Engineer: What surface of the target does this nanobody cover?

Analyst: It covers a patch of bacterial Ribonuclease Z where hydrophobic side chains from helix and strand lie beside a loop rich in acidic residues. The structures and binding outcomes here all come from computation rather than experiment.

Engineer: The target sequence is: MSIELLNGNTLVFKVSENGEIGDLNVEGEVVNFVADMLDVNTEVIHLIKNNLIKFGESIYKRKGSFVIVSKISFDDSLNIVPTMQEAFDFIEMEEIERQLEL

The starting nanobody, numbered sequentially rather than by an antibody scheme, is: EVQLVESGGGVVQPGGSLRLSCAASGFIFFLNDFYWYRQAAGIERELIASIDLFGDPFYVKSVKGRFTISRDNSENTMYLQMNSLRAEDTGLYYCAKSKLTLNFGNPPPSKDDLYWGQGTLVTVSS

How would you describe the impact of changing binder Thr101 to Val, in CDR3?

Analyst: Negligible, by prediction, so Thr stays. Both residues rest against target Leu24. The mutant loses a backbone hydrogen bond with target Ile21, at no evident cost.

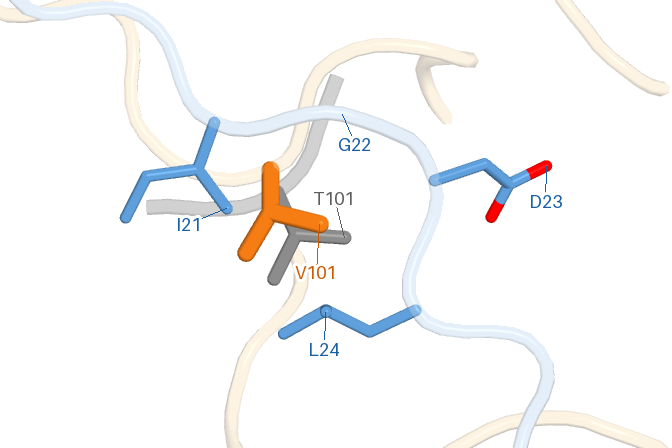
Thr101 to Val near target Ile21 and Leu24, with the old side chain gray, the new one orange and target residues blue. These views use one predicted model apiece and draw its polar contacts as dashes; the discussion ignores those that don't recur across predictions.

Engineer: True or false: Ile28 to Leu, in CDR1, would boost affinity.

Analyst: False; predicted affinity stays level, and Ile remains. Leu keeps the contact with target Val30 and adds Val26, but binder Gly26 loses its hydrogen bond to target Glu27.

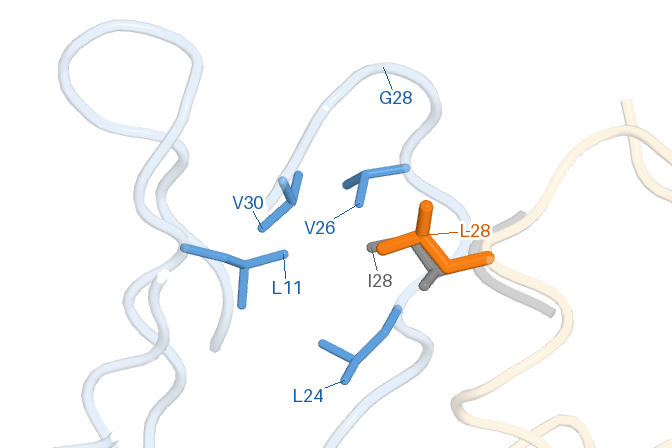
Ile28 to Leu, with target Val26 and Val30.

Engineer: How does Leu102 to Arg, in CDR3, alter recognition of the target?

Analyst: Predicted recognition worsens. Leu sits against target Phe13, Ile21 and Phe55, a greasy site that probably suits a charge poorly. The mutant cannot be placed reliably, so its contacts are unknown.

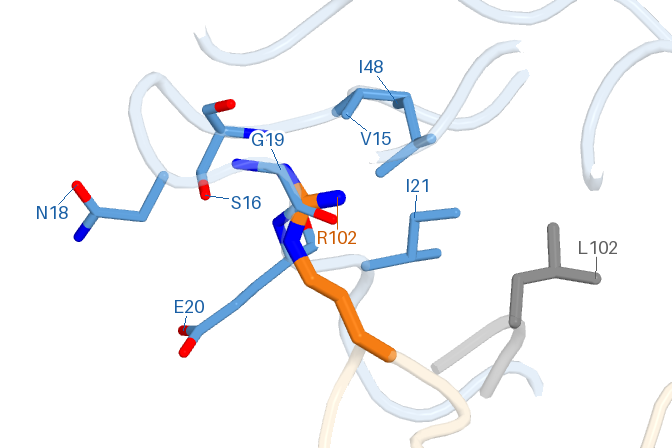
Leu102 to Arg, laid onto the earlier design's pose, near target Glu20, Ile21 and Ile48.

Engineer: Is the CDR1 mutant Phe30 to Ser stronger or weaker than the working design?

Analyst: Weaker, as modelled. The ring lies against target Phe33, Ile59 and Arg62. The mutant's position is uncertain, but Ser seems too small and polar to cover that patch.

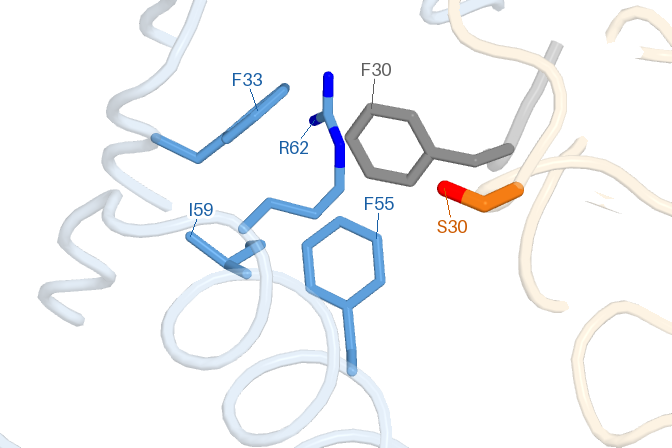
Phe30 to Ser, with target Phe33, Ile59 and Arg62.

Engineer: Report the expected outcome of Gly105 to Leu, in CDR3.

Analyst: Binding is predicted to improve, and the change joins the working design. Gly has no consistent contact, whereas Leu reaches target Gly19 and Ile48. Binder Leu102 and Phe104 also gain packing, suggesting that the whole loop seats better.

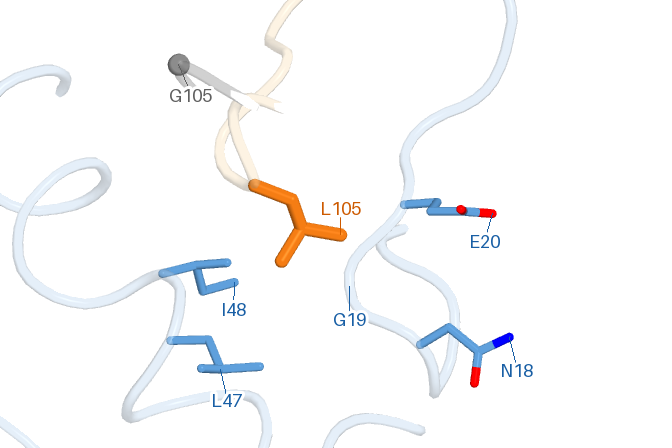
Gly105 to Leu, with the old binder laid onto the new pose, near target Gly19 and Ile48.

Engineer: Is the Leu102 to Val mutant expected to keep, gain or lose binding?

Analyst: It is expected to lose a great deal. Leu now touches target Phe13, Ile21, Leu24 and Phe55. Shorter Val may fail to reach them, though there is no dependable pose to confirm that.

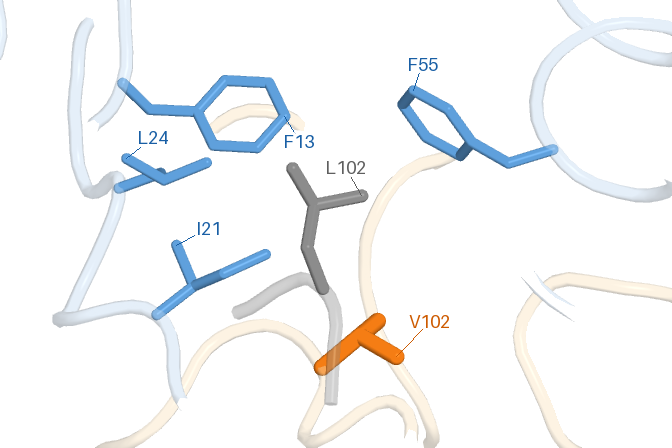
Leu102 to Val, with target Phe13, Ile21, Leu24 and Phe55.

Engineer: What impact does Phe54 to Ser, in CDR2, have on binding?

Analyst: Negative, the prediction says. Phe meets target Asn51, Lys54 and Phe55, while Ser only grazes Lys54. Binder Asp52 gains a salt bridge to that lysine, apparently too little to replace the ring.

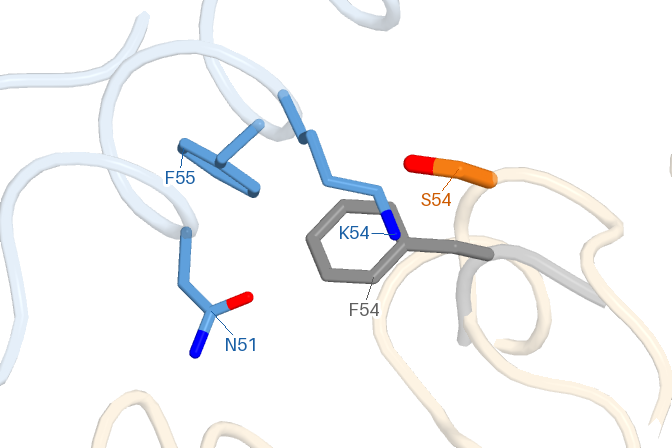
Phe54 to Ser, with target Asn51, Lys54 and Phe55.

Engineer: True or false: Phe27 to Tyr, in CDR1, would raise affinity.

Analyst: False; computed affinity goes down. Both rings skim target Val26 and Glu27, and Tyr also brushes Asn25. Binder Thr101 even gains a hydrogen bond to the backbone of target Leu24, so the contacts don't explain the loss.

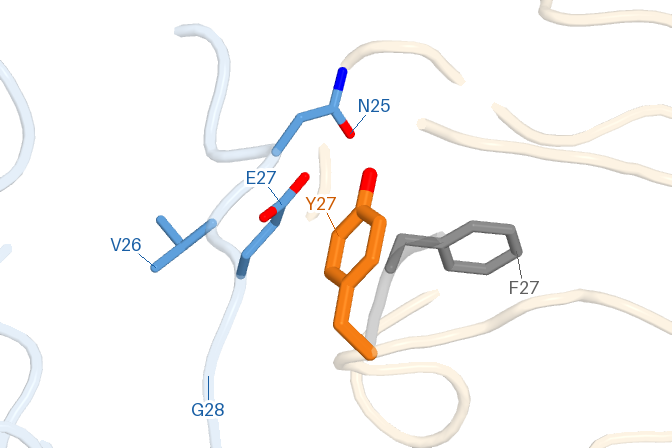
Phe27 to Tyr, with the old binder laid onto the new pose, near target Asn25, Val26 and Glu27.

Engineer: How does Leu31 to Ile, in CDR1, alter recognition?

Analyst: Modelled recognition improves, and Ile is carried forward. Either isomer contacts target Phe33 and Phe55. Binder Val2 and Phe27 pick up packing against target Asn25, so the benefit may be indirect.

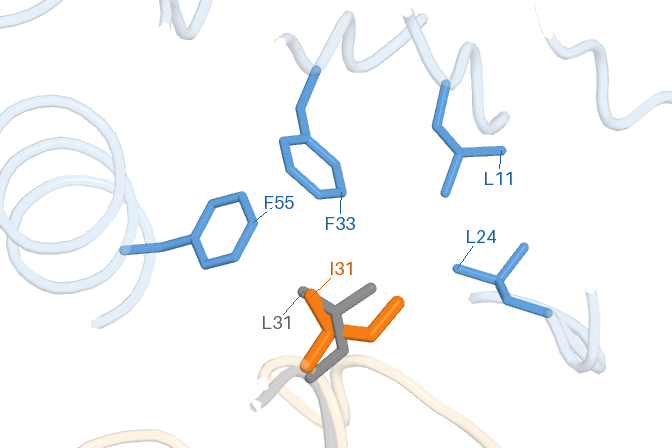
Leu31 to Ile, with target Phe33 and Phe55.

Engineer: Does Phe30 to Leu make a stronger or weaker binder?

Analyst: Far weaker, by prediction. Leu makes only glancing contact with target Val30 and with the ring's partners, Phe33, Ile59 and Arg62. Binder Phe27 and Leu105 lose some packing too. Hydrophobicity alone seems insufficient here.

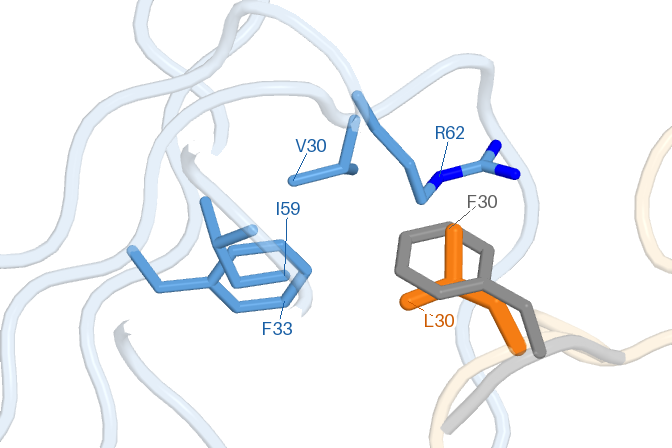
Phe30 to Leu, with target Val30, Phe33, Ile59 and Arg62.

Engineer: Report the expected outcome of Pro107 to Arg, in CDR3.

Analyst: Predicted binding improves, so Arg enters the working design. Pro has no lasting contact, and Arg merely brushes target Glu20. Elsewhere, binder Lys99 gains a backbone hydrogen bond with target Asp23, and binder Phe104 reaches target Phe13. Removing proline's constraint may help, as may a positive charge near the acidic loop.

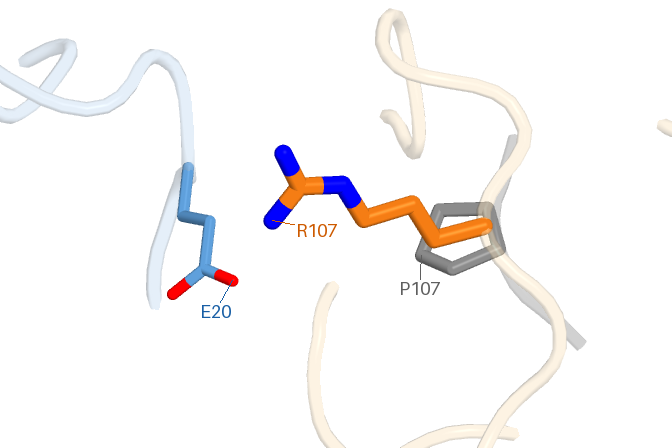
Pro107 to Arg, with target Glu20.

Engineer: Would returning binder Ile31 to Leu keep, gain or lose binding?

Analyst: It is expected to keep it, with the same packing against target Phe33 and Phe55. Ile stays, but its earlier advantage doesn't show in this background.

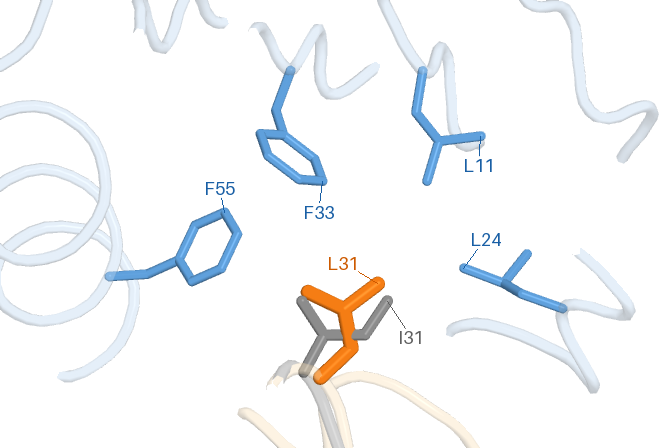
Ile31 to Leu, with target Phe33 and Phe55.

Engineer: How would you describe the impact of binder Ile28 to Tyr?

Analyst: Negative, as computed. Tyr retains Ile's contacts with target Val26 and Val30, reaches Phe33, and hydrogen bonds to Arg62 and the Val30 backbone. However, binder Ile31 leaves target Phe55, binder Thr101 loses its bond to target Leu24, and binder Tyr115 stops packing against target Asp23. The larger ring may gain locally while disturbing the wider fit.

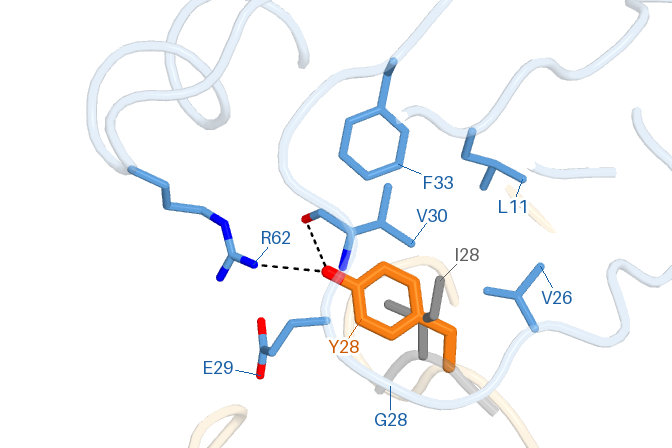
Ile28 to Tyr, with target Val26, Val30, Phe33 and Arg62.

Engineer: True or false: Phe30 to Ser would boost the present working design's affinity.

Analyst: False; predicted affinity falls. Ser gives up target Phe33 and Ile59 and scarcely reaches Arg62, which again suggests that this patch needs the ring's broad surface.

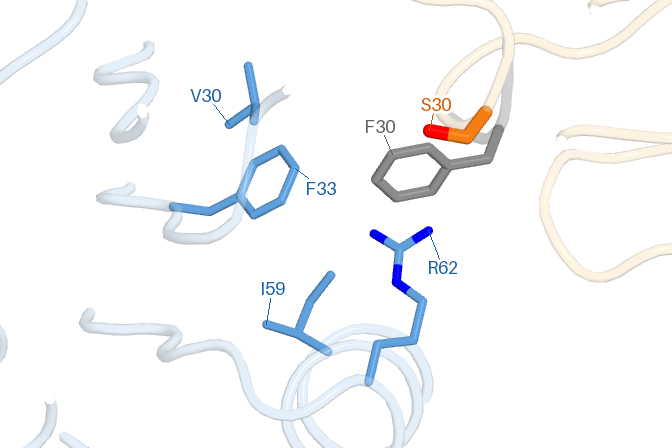
Phe30 to Ser, with target Val30, Phe33, Ile59 and Arg62.

Engineer: How does returning binder Leu105 to Gly alter recognition?

Analyst: Modelled recognition worsens sharply. Packing against target Gly19, Leu47 and Ile48 disappears, and binder Phe104 loses target Phe13 and Phe55. Leu appears both to grip the target and to support its neighbour.

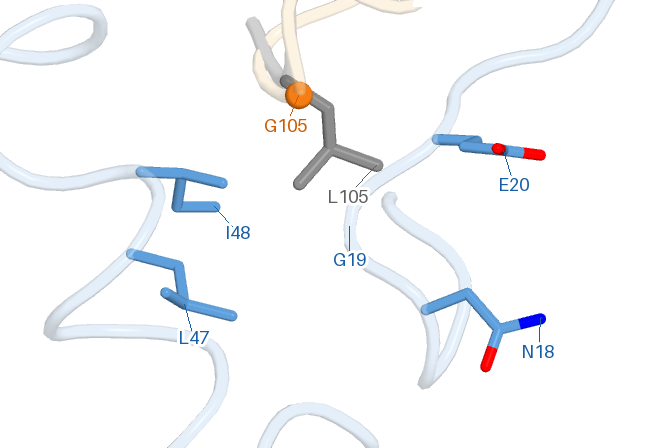
Leu105 to Gly, with target Gly19, Leu47 and Ile48.

Engineer: Is the Phe30 to Asp mutant stronger or weaker than the working design?

Analyst: Much weaker, by prediction. Asp lies against target Arg62 and forms a salt bridge with it, but abandons Phe33 and Ile59. Hydrogen bonds to target Val26 and Asp23 also vanish. The charge pair seems a poor substitute for aromatic packing.

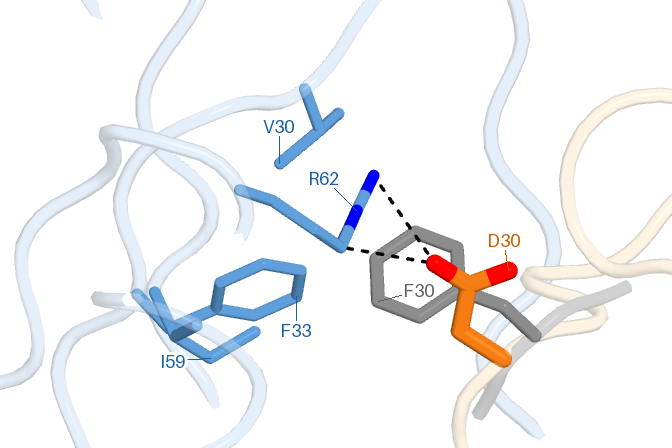
Phe30 to Asp, with target Phe33, Ile59 and Arg62.

Engineer: Report the expected outcome of Phe104 to Asn, in CDR3.

Analyst: Binding is predicted to be severely impaired. Phe nestles among target Phe13, Ile21, Ile48, Asn51, Leu52 and Phe55, and its backbone bonds to Asn51. Asn keeps only a faint contact with Asn51, and the binder shifts, probably because it has lost a hydrophobic anchor.

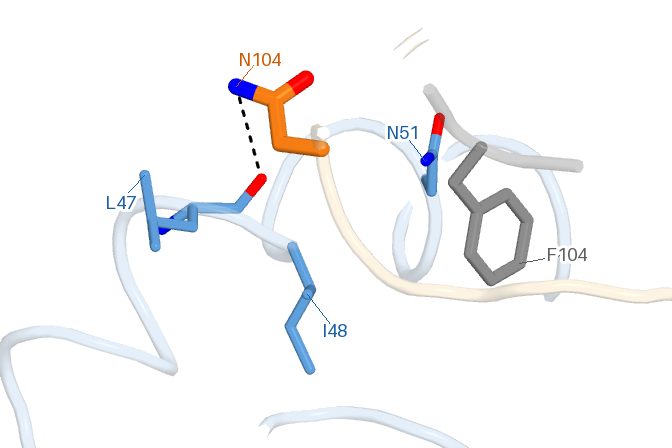
Phe104 to Asn, with the old binder laid onto the new pose, near target Leu47, Ile48 and Asn51.

Engineer: Would Thr101 to Val keep, gain or lose binding in this working design?

Analyst: It is expected to keep it, and Thr remains. Val preserves packing against target Leu24 but drops the hydrogen bonds to the Ile21 and Leu24 backbones, which suggests that those bonds add little overall.

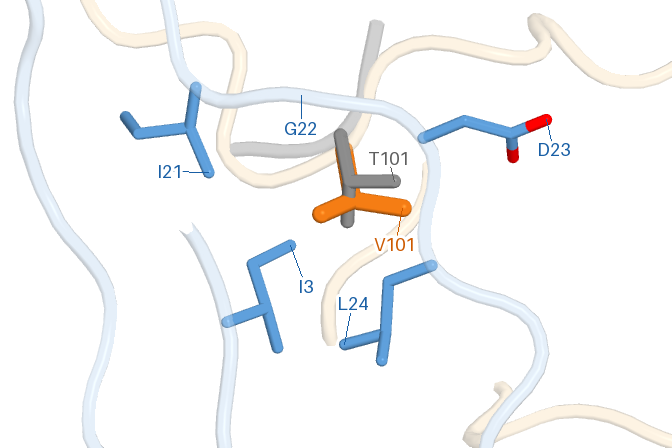
Thr101 to Val, with target Ile21, Asp23 and Leu24.

Engineer: Which design comes out best overall?

Analyst: The one carrying Leu31 to Ile, Gly105 to Leu and Pro107 to Arg. It is predicted to bind far better than the start, with a confidently modelled interface.

Its sequence is: EVQLVESGGGVVQPGGSLRLSCAASGFIFFINDFYWYRQAAGIERELIASIDLFGDPFYVKSVKGRFTISRDNSENTMYLQMNSLRAEDTGLYYCAKSKLTLNFLNRPPSKDDLYWGQGTLVTVSS

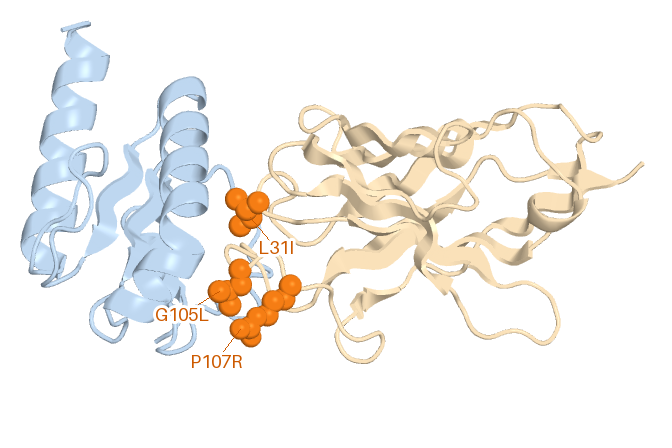
The final complex, with the target pale blue, the binder pale orange and the changed side chains Ile31, Leu105 and Arg107 as orange spheres.

Engineer: What does this target want from a binder?

Analyst: The predictions favor well-fitted hydrophobic side chains. In CDR3, that means Leu102 and Phe104 against target Phe13, Ile21 and Phe55, with Leu105 against target Leu47 and Ile48. They also favor aromatic rings at binder Phe30, over target Phe33, Ile59 and Arg62, and at binder Phe54, along the helix. Binder Arg107 is preferred to Pro near the acidic loop, while binder position 101 accepts Thr or Val, and position 31 takes Ile or, in the final background, Leu.

They argue against shrinking the hydrophobic anchors or making them polar or charged, and against Tyr at binder positions 27 and 28. An added hydrogen bond or salt bridge does not appear to repay the loss of that packing.